# Mutations in a minibinder against a Sesamum integrase zinc-binding domain-containing protein

The target was an integrase zinc-binding domain-containing protein from Sesamum, possibly a single domain of it.

Target sequence: MTLSWTTPIVRFLREGTLPKDFKEARKMKIRSAWFVLIDGDLYKRGFSSPLLKCLNPDKVEYVLREIHEGSCGNHFGARSLSKKVLRQGYYWPTMIKDASALVRKCAPC

Starting binder sequence: SIEAVIDDLQRSFGEPFSEPDRLILRTTLRGVRQGLSLDEVIRILLANGISPRFSQTVRVLYDAFAEQ

Predicted structure:
């Protein structure tokens, strides 16, 4: 079984599984309010923003590389790449950090 | 205070709330504090032009805070 940042959220949304500690259980309920499962896929939601498909770590590098190589409009930097990722409808908690790391490795950047 | 609760929620959301989102949160949390039903909270949101498509997020948050 592959564990990721989404695993406890998906377990709660699907089965109601919570940490035993009352404080941690409350934090999970509140965190999970920002997420929804649609046909088995996890999405991040707000109130007025579109749904963002949550990526597990195994997909992150592929998606970042594809967006950077296909859409990088002269290597503006990590914030521009992160905004393109959001515009493509994706989310994960470390996306700004991961975009920064990719940009640092890109020689023209 | 309600603003302090919203600031805590912002940490769980992972990014800053827009002003329309903060209005939704204020309305929901005030409703809980005042003992309004979820239906009453949703009616107030609709009267302020808030789309009903987000009512499920409001429901989950209302239930979480009403349990206190």
């Amino acid at each position: 079984m592959t564990l990721s940042w989404t695993t406890p959220i998906v377990r709660f949304l699907r089965e109601g599984t919570l940490p035993k500690d009352f404080k941690e259980a409350r934090k999970m309920k509140i965190r999970s309010a920002w997420f929804v499962l649609i046909d088995g896929d996890l999405y991040k939601r707000g109130f007025s923003s579109p749904l963002l498909k949550c990526l597990n770590p195994d997909k992150v590098e592929y998606v970042l590389r594809e967006i950077h190589e296909g859409s990088c409009g002269n290597h503006f930097g990590a914030r521009s790449l992160s905004k393109k990722v959001l515009r493509q409808g994706y989310y994960w908690p470390t996306m700004i950090k991961d975009a920064s790391a990719l940009v640092r490795k890109c020689a023209p950047c | 205070s309600i603003e302090a609760v919203i600031d805590d929620l912002q940490r769980s959301f992972g990014e800053p709330f827009s002003e329309p989102d903060r209005l939704i949160l204020r309305t929901t949390l005030r409703g809980v504090r005042q003992g309004l039903s979820l239906d009453e909270v949703i009616r107030i949101l609709l009267a302020n032009g808030i789309s009903p498509r987000f009512s499920q997020t409001v429901r989950v948050l209302y239930d979480a805070f009403a349990e206190q």

All structures and binding outcomes here were computed, and none was checked by experiment.

## Trial 1: F17L, L61F and E67D

In the starting binder, loop residue F17 lay against target W34. On helix 4, L61 touched target A33, W34 and F47, and E67 formed a salt bridge with target K29. The triple mutant was predicted to bind worse and was dropped. It could not be placed reliably on the target, and no single mutation could be blamed.

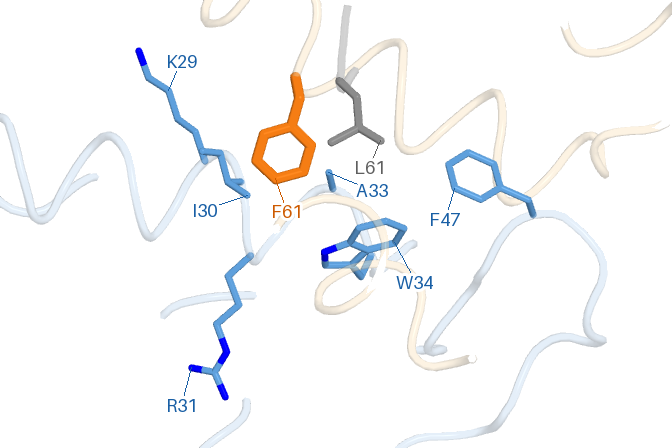
L61F overlaid on the earlier pose near target A33, W34 and F47, with the old side chain gray, the new one orange and target residues blue. In every panel, a dashed line is a polar contact in that particular model; the text follows the consensus of the predictions, so the two can differ.

## Trial 2: I24F

I24, on binder helix 2, rested against target F47. Predicted affinity rose with phenylalanine, which was kept. The ring reached both W34 and F47, and the pose shifted: helix 1 gave up contacts with target W34 and K44 and gained others with K27 and I30. The benefit may have come from this repositioning as much as from the ring itself.

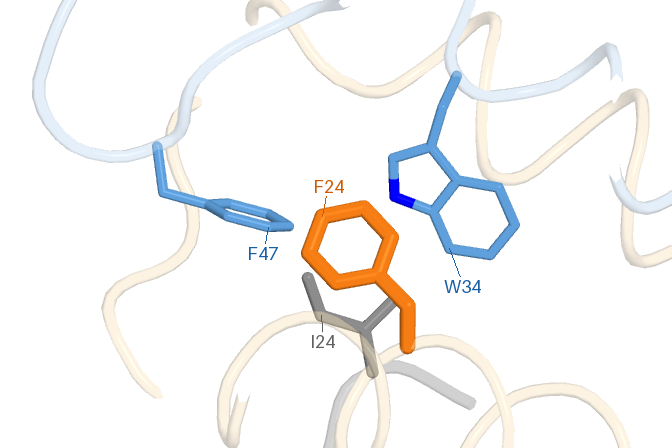
I24F with target W34 and F47, the old binder overlaid on the new pose.

## Trial 3: D21E

Binder D21, also on helix 2, touched target W34 and F47 and hydrogen-bonded to W34. Glutamate was computed to be favorable and was carried forward. It still touched both rings but exchanged the hydrogen bond for a salt bridge with target K44, which its extra methylene probably brought within reach.

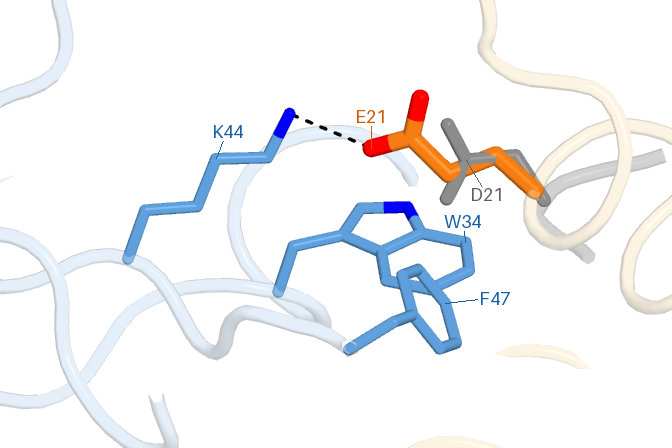
D21E with target W34, K44 and F47.

## Trial 4: P16E

The binder's loop residue P16 only grazed target P93. Glutamate left predicted affinity about the same and was not kept. It contacted target I96, and binder R53 gained a hydrogen bond to the backbone of target F47, apparently without net benefit.

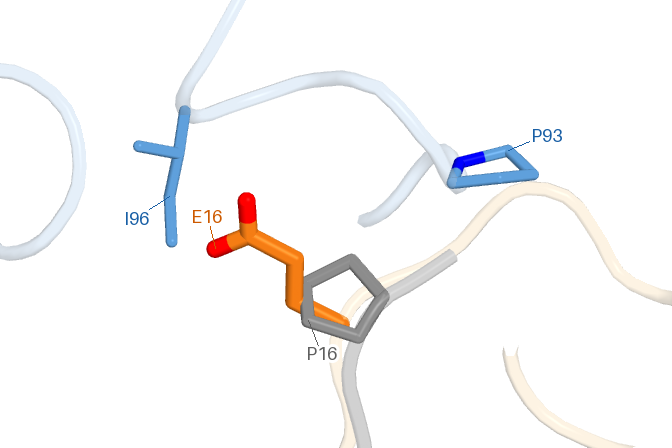
P16E with target P93 and I96.

## Trial 5: F65Q

F65, on binder helix 4, lay against target I30. With glutamine, the modelled interaction became far weaker, and the mutation was rejected. No dependable pose emerged, but a polar amide was plausibly a poor substitute for a ring covering a hydrophobic side chain.

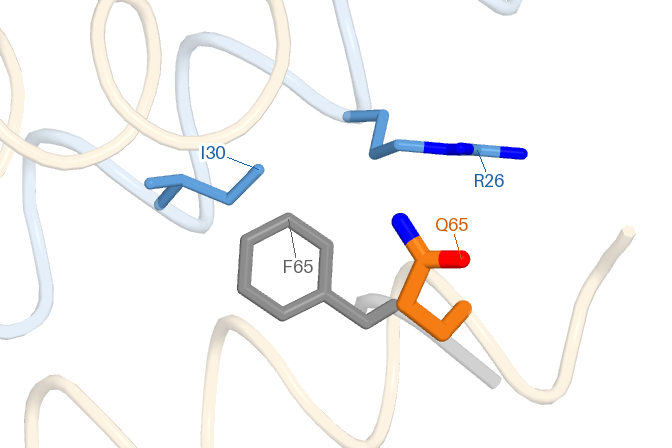
F65Q overlaid on the earlier pose, with target R26 and I30.

## Trial 6: F13E

On binder helix 1, F13 touched target K27, I30 and R31, and its backbone hydrogen-bonded to R31. The glutamate variant was predicted to bind about equally well and was not adopted. E13 only brushed R31, and binder D8 and S12 lost their hold on target K27. The contacts did not explain why these losses were tolerated.

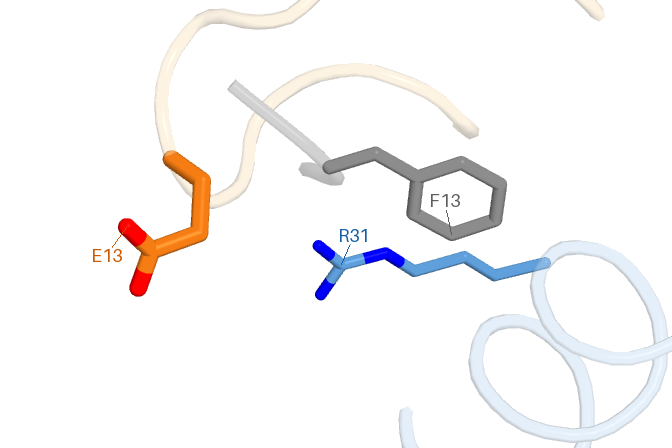
F13E with target R31, the old binder overlaid on the new pose.

## Trial 7: F54Y

F54, on binder helix 4, sat against target R45 and F47. Tyrosine was predicted to destabilize the complex, so phenylalanine stayed. Y54 kept both contacts and hydrogen-bonded to the backbone of target G46, while binder E15 gained a salt bridge with target K44. However, binder R53 lost its own bond to G46, suggesting that the hydroxyl displaced a more useful partner.

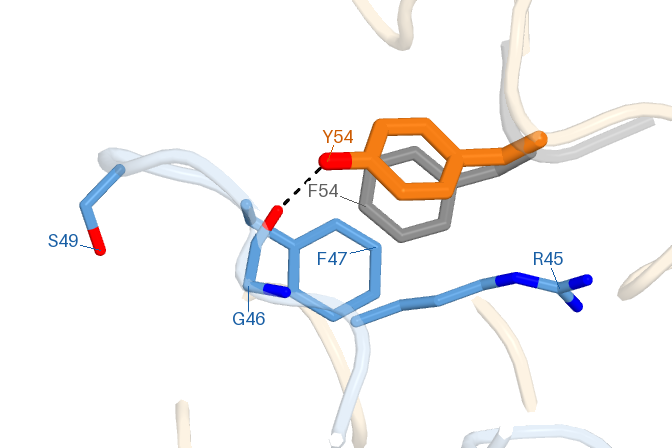
F54Y with target R45, G46, F47 and S49.

## Trial 8: E15R

Binder loop residue E15 formed a salt bridge with target R31, hydrogen-bonded to Y91 and touched P93. Predicted affinity fell sharply with arginine, which was discarded. The variant's placement was uncertain, but the reversal probably replaced attraction with repulsion near target R31 and K44.

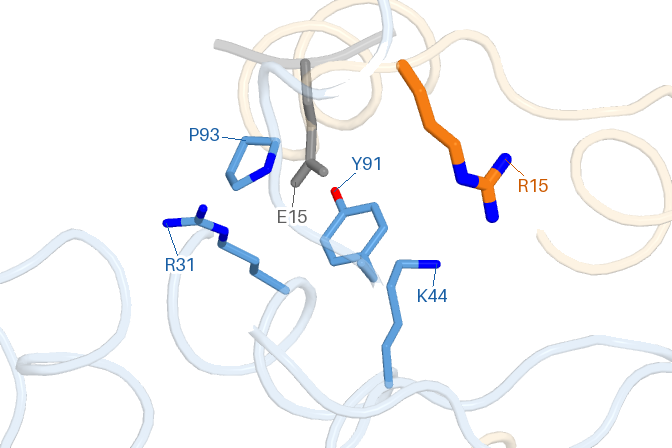
E15R with target R31, K44, Y91 and P93.

## Trial 9: V5E, P16E and L61I

V5, on binder helix 1, had no stable target contact, P16 skimmed target P93, and L61 touched target I30 and A33. Together the mutations were predicted to stabilize the complex, and all three entered the best design so far.

E5 formed a salt bridge with target R26, and E16 formed one with target R79 while touching I96. I61 kept the leucine's contacts and added target W34. Binder F54 also reached W34, and R53 bonded to the backbone of target F47. Both charge pairing and closer packing may have helped. P16E alone had been neutral, but the gain could not be assigned to any one mutation.

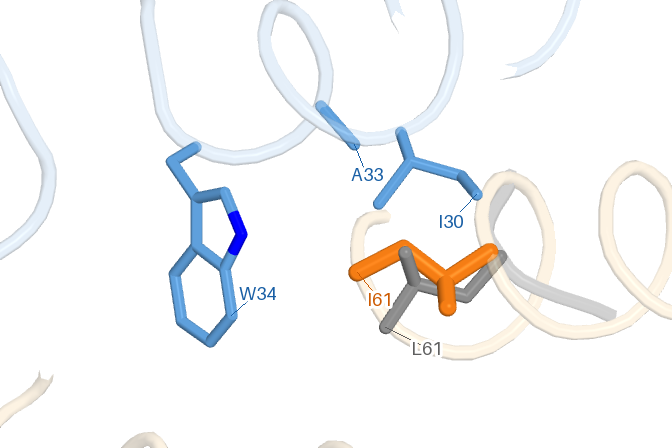
L61I with target I30, A33 and W34.

## Trial 10: R53E

R53, on binder helix 4, hydrogen-bonded to the backbone of target G46 and F47. The charge reversal was computed to be unfavorable and was dropped. E53 made no lasting target contact, binder F54 and T57 lost target W34, and E16 lost target I96. A likely cause was that glutamate cannot donate hydrogen bonds to backbone carbonyls as arginine can.

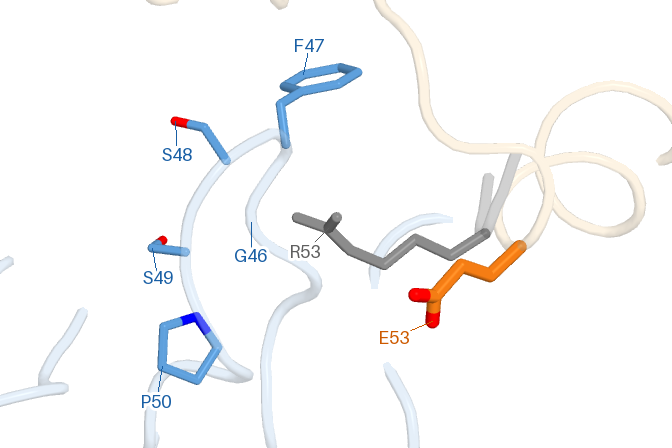
R53E with the target loop from G46 to P50.

## Trial 11: R53T

The same arginine, bonded to target G46 and F47, was changed to threonine. This variant was predicted to bind worse than the best design so far, and R53 stayed. T53 made only marginal contact with target R45 and was probably too short to reach the loop backbone. Since a neutral replacement also did harm, the lost hydrogen bonds offered a better explanation than added negative charge alone.

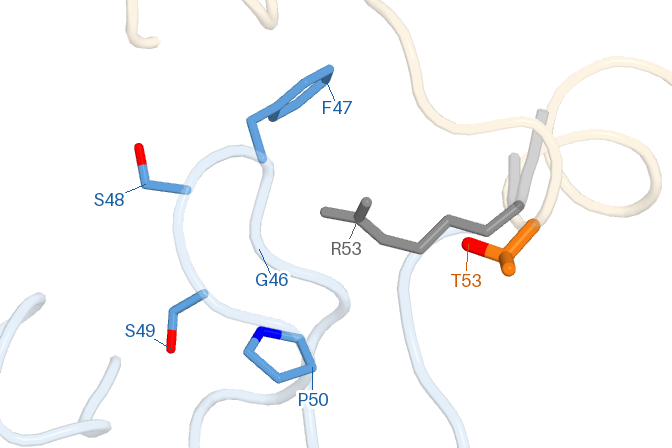
R53T with the target loop from G46 to P50.

## Trial 12: F24I

Binder F24, which contacted target W34 and F47, was returned to isoleucine. The modelled interaction got stronger, and the reversion was kept. I24 now touched both rings, whereas at the start it had reached only F47. Binder E15 gained a salt bridge with target R31 and E67 settled against target K29, although binder I50 lost contact with F47. With the pose shifted and other mutations in place, the larger side chain may no longer have been useful.

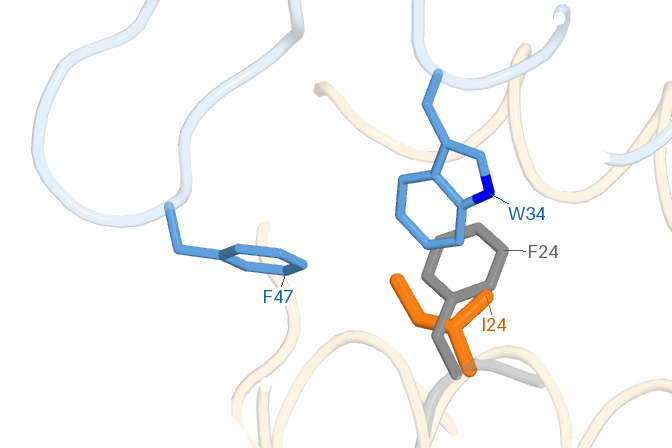
F24I with target W34 and F47.

## Trial 13: E67K

E67, at the end of binder helix 4, touched target F22 and formed a salt bridge with K29. Predicted affinity hardly changed with lysine, which was not retained. K67 lost those contacts and put a like charge near K29. Flexible side chains near the chain end may have accommodated the mismatch.

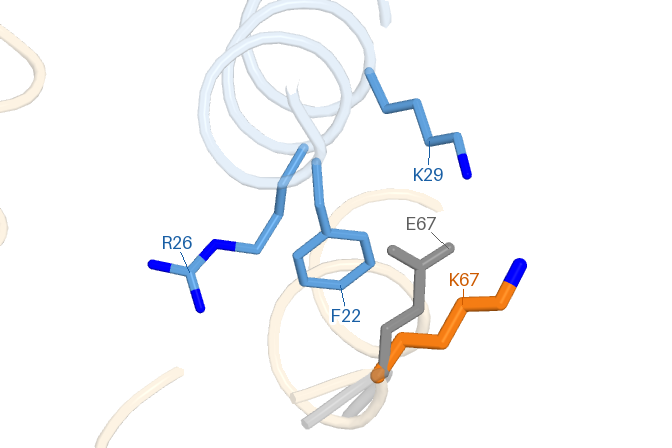
E67K with target F22, R26 and K29.

## Trial 14: E21T

Binder E21 lay against target W34 and F47 and paired with K44. Threonine was computed to be roughly neutral, and glutamate remained. T21 touched only W34, and binder E15 lost its salt bridges with target R31 and K44. The contacts gave no clear reason why this cost so little.

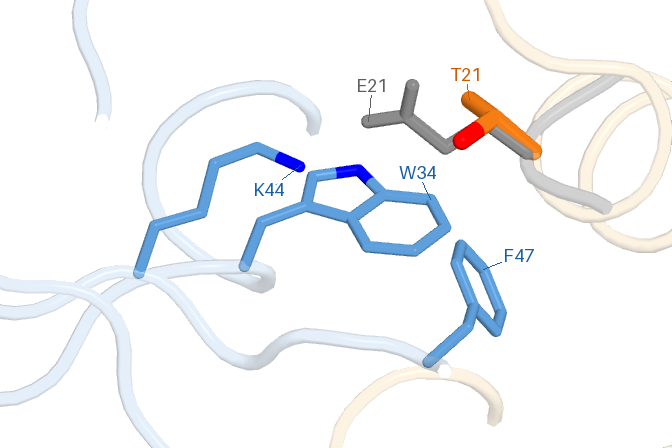
E21T with target W34, K44 and F47.

## Trial 15: E21R

Arginine next replaced binder E21 beside target W34, K44 and F47. Predicted affinity fell, and the mutation was rejected. R21 kept both aromatic contacts but brought positive charge close to K44. Binder E15, L25 and E67 also lost contacts with target K44, W34 and K29, respectively. Because threonine had been tolerated, repulsion or bulk was a likelier cause than the missing salt bridge.

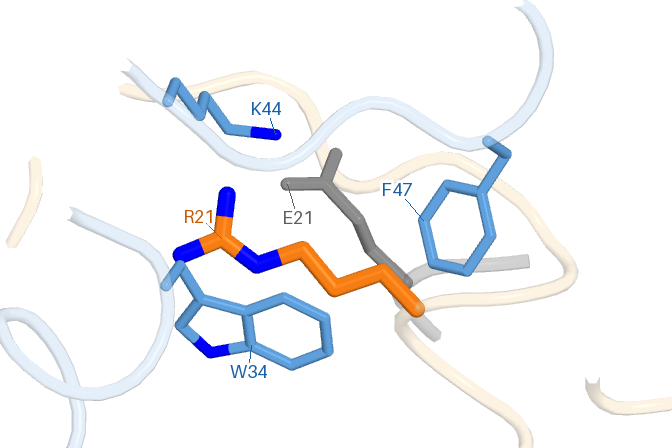
E21R with target W34, K44 and F47.

## Trial 16: S12D

S12, on binder helix 1, touched and hydrogen-bonded to target K27. The modelled interaction was about as strong with aspartate, so serine stayed. D12 formed a salt bridge with K27, but binder D8 lost its own, and L9 lost contact with target I30. One ion pair seemed simply to replace another.

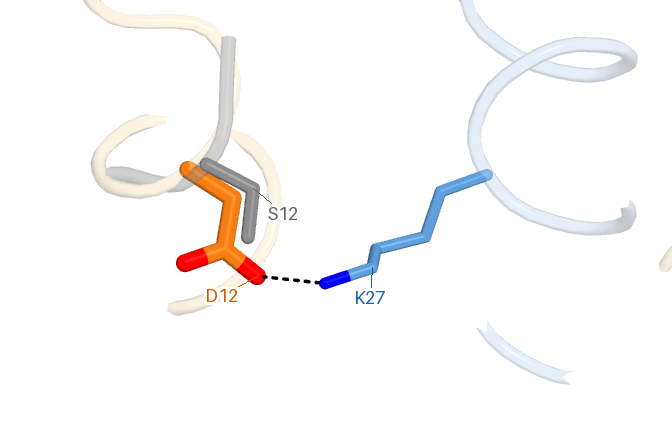
S12D with target K27.

## The final design: V5E, P16E, D21E and L61I

The best design overall came from trial 12. It was predicted to bind far better than the starting binder, and its interface was modelled with confidence.

Final sequence: SIEAEIDDLQRSFGEEFSEPERLILRTTLRGVRQGLSLDEVIRILLANGISPRFSQTVRVIYDAFAEQ

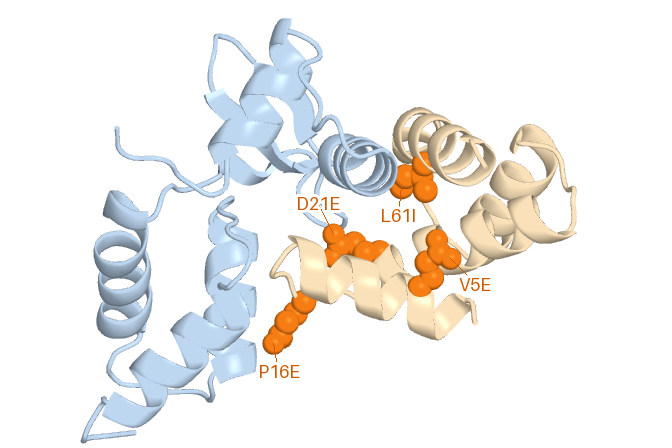
The final complex, with the target pale blue, the binder pale orange and side chains that differ from the start as orange spheres.

## What the target wants from a binder

The predictions favored hydrophobic cover over target I30, A33, W34 and F47, supplied by binder I24, F54, I61 and F65. Phenylalanine was preferred to tyrosine at position 54 and strongly preferred to glutamine at 65, while the better size at 24 depended on the surrounding design.

They also favored a long hydrogen-bond donor at binder position 53, facing the backbone of target G46 and F47, and an acidic residue at 15, near target R31 and K44. At binder position 21, glutamate did better than aspartate, though threonine later served about as well. Glutamates at 5 and 16 were favorable as a set with I61, and positions 12, 13 and 67 tolerated the mutations tried.

The changes to avoid, by these predictions, were positive charge at binder positions 15 and 21, a polar residue at 65, a hydroxyl on the ring at 54, and loss of the arginine at 53.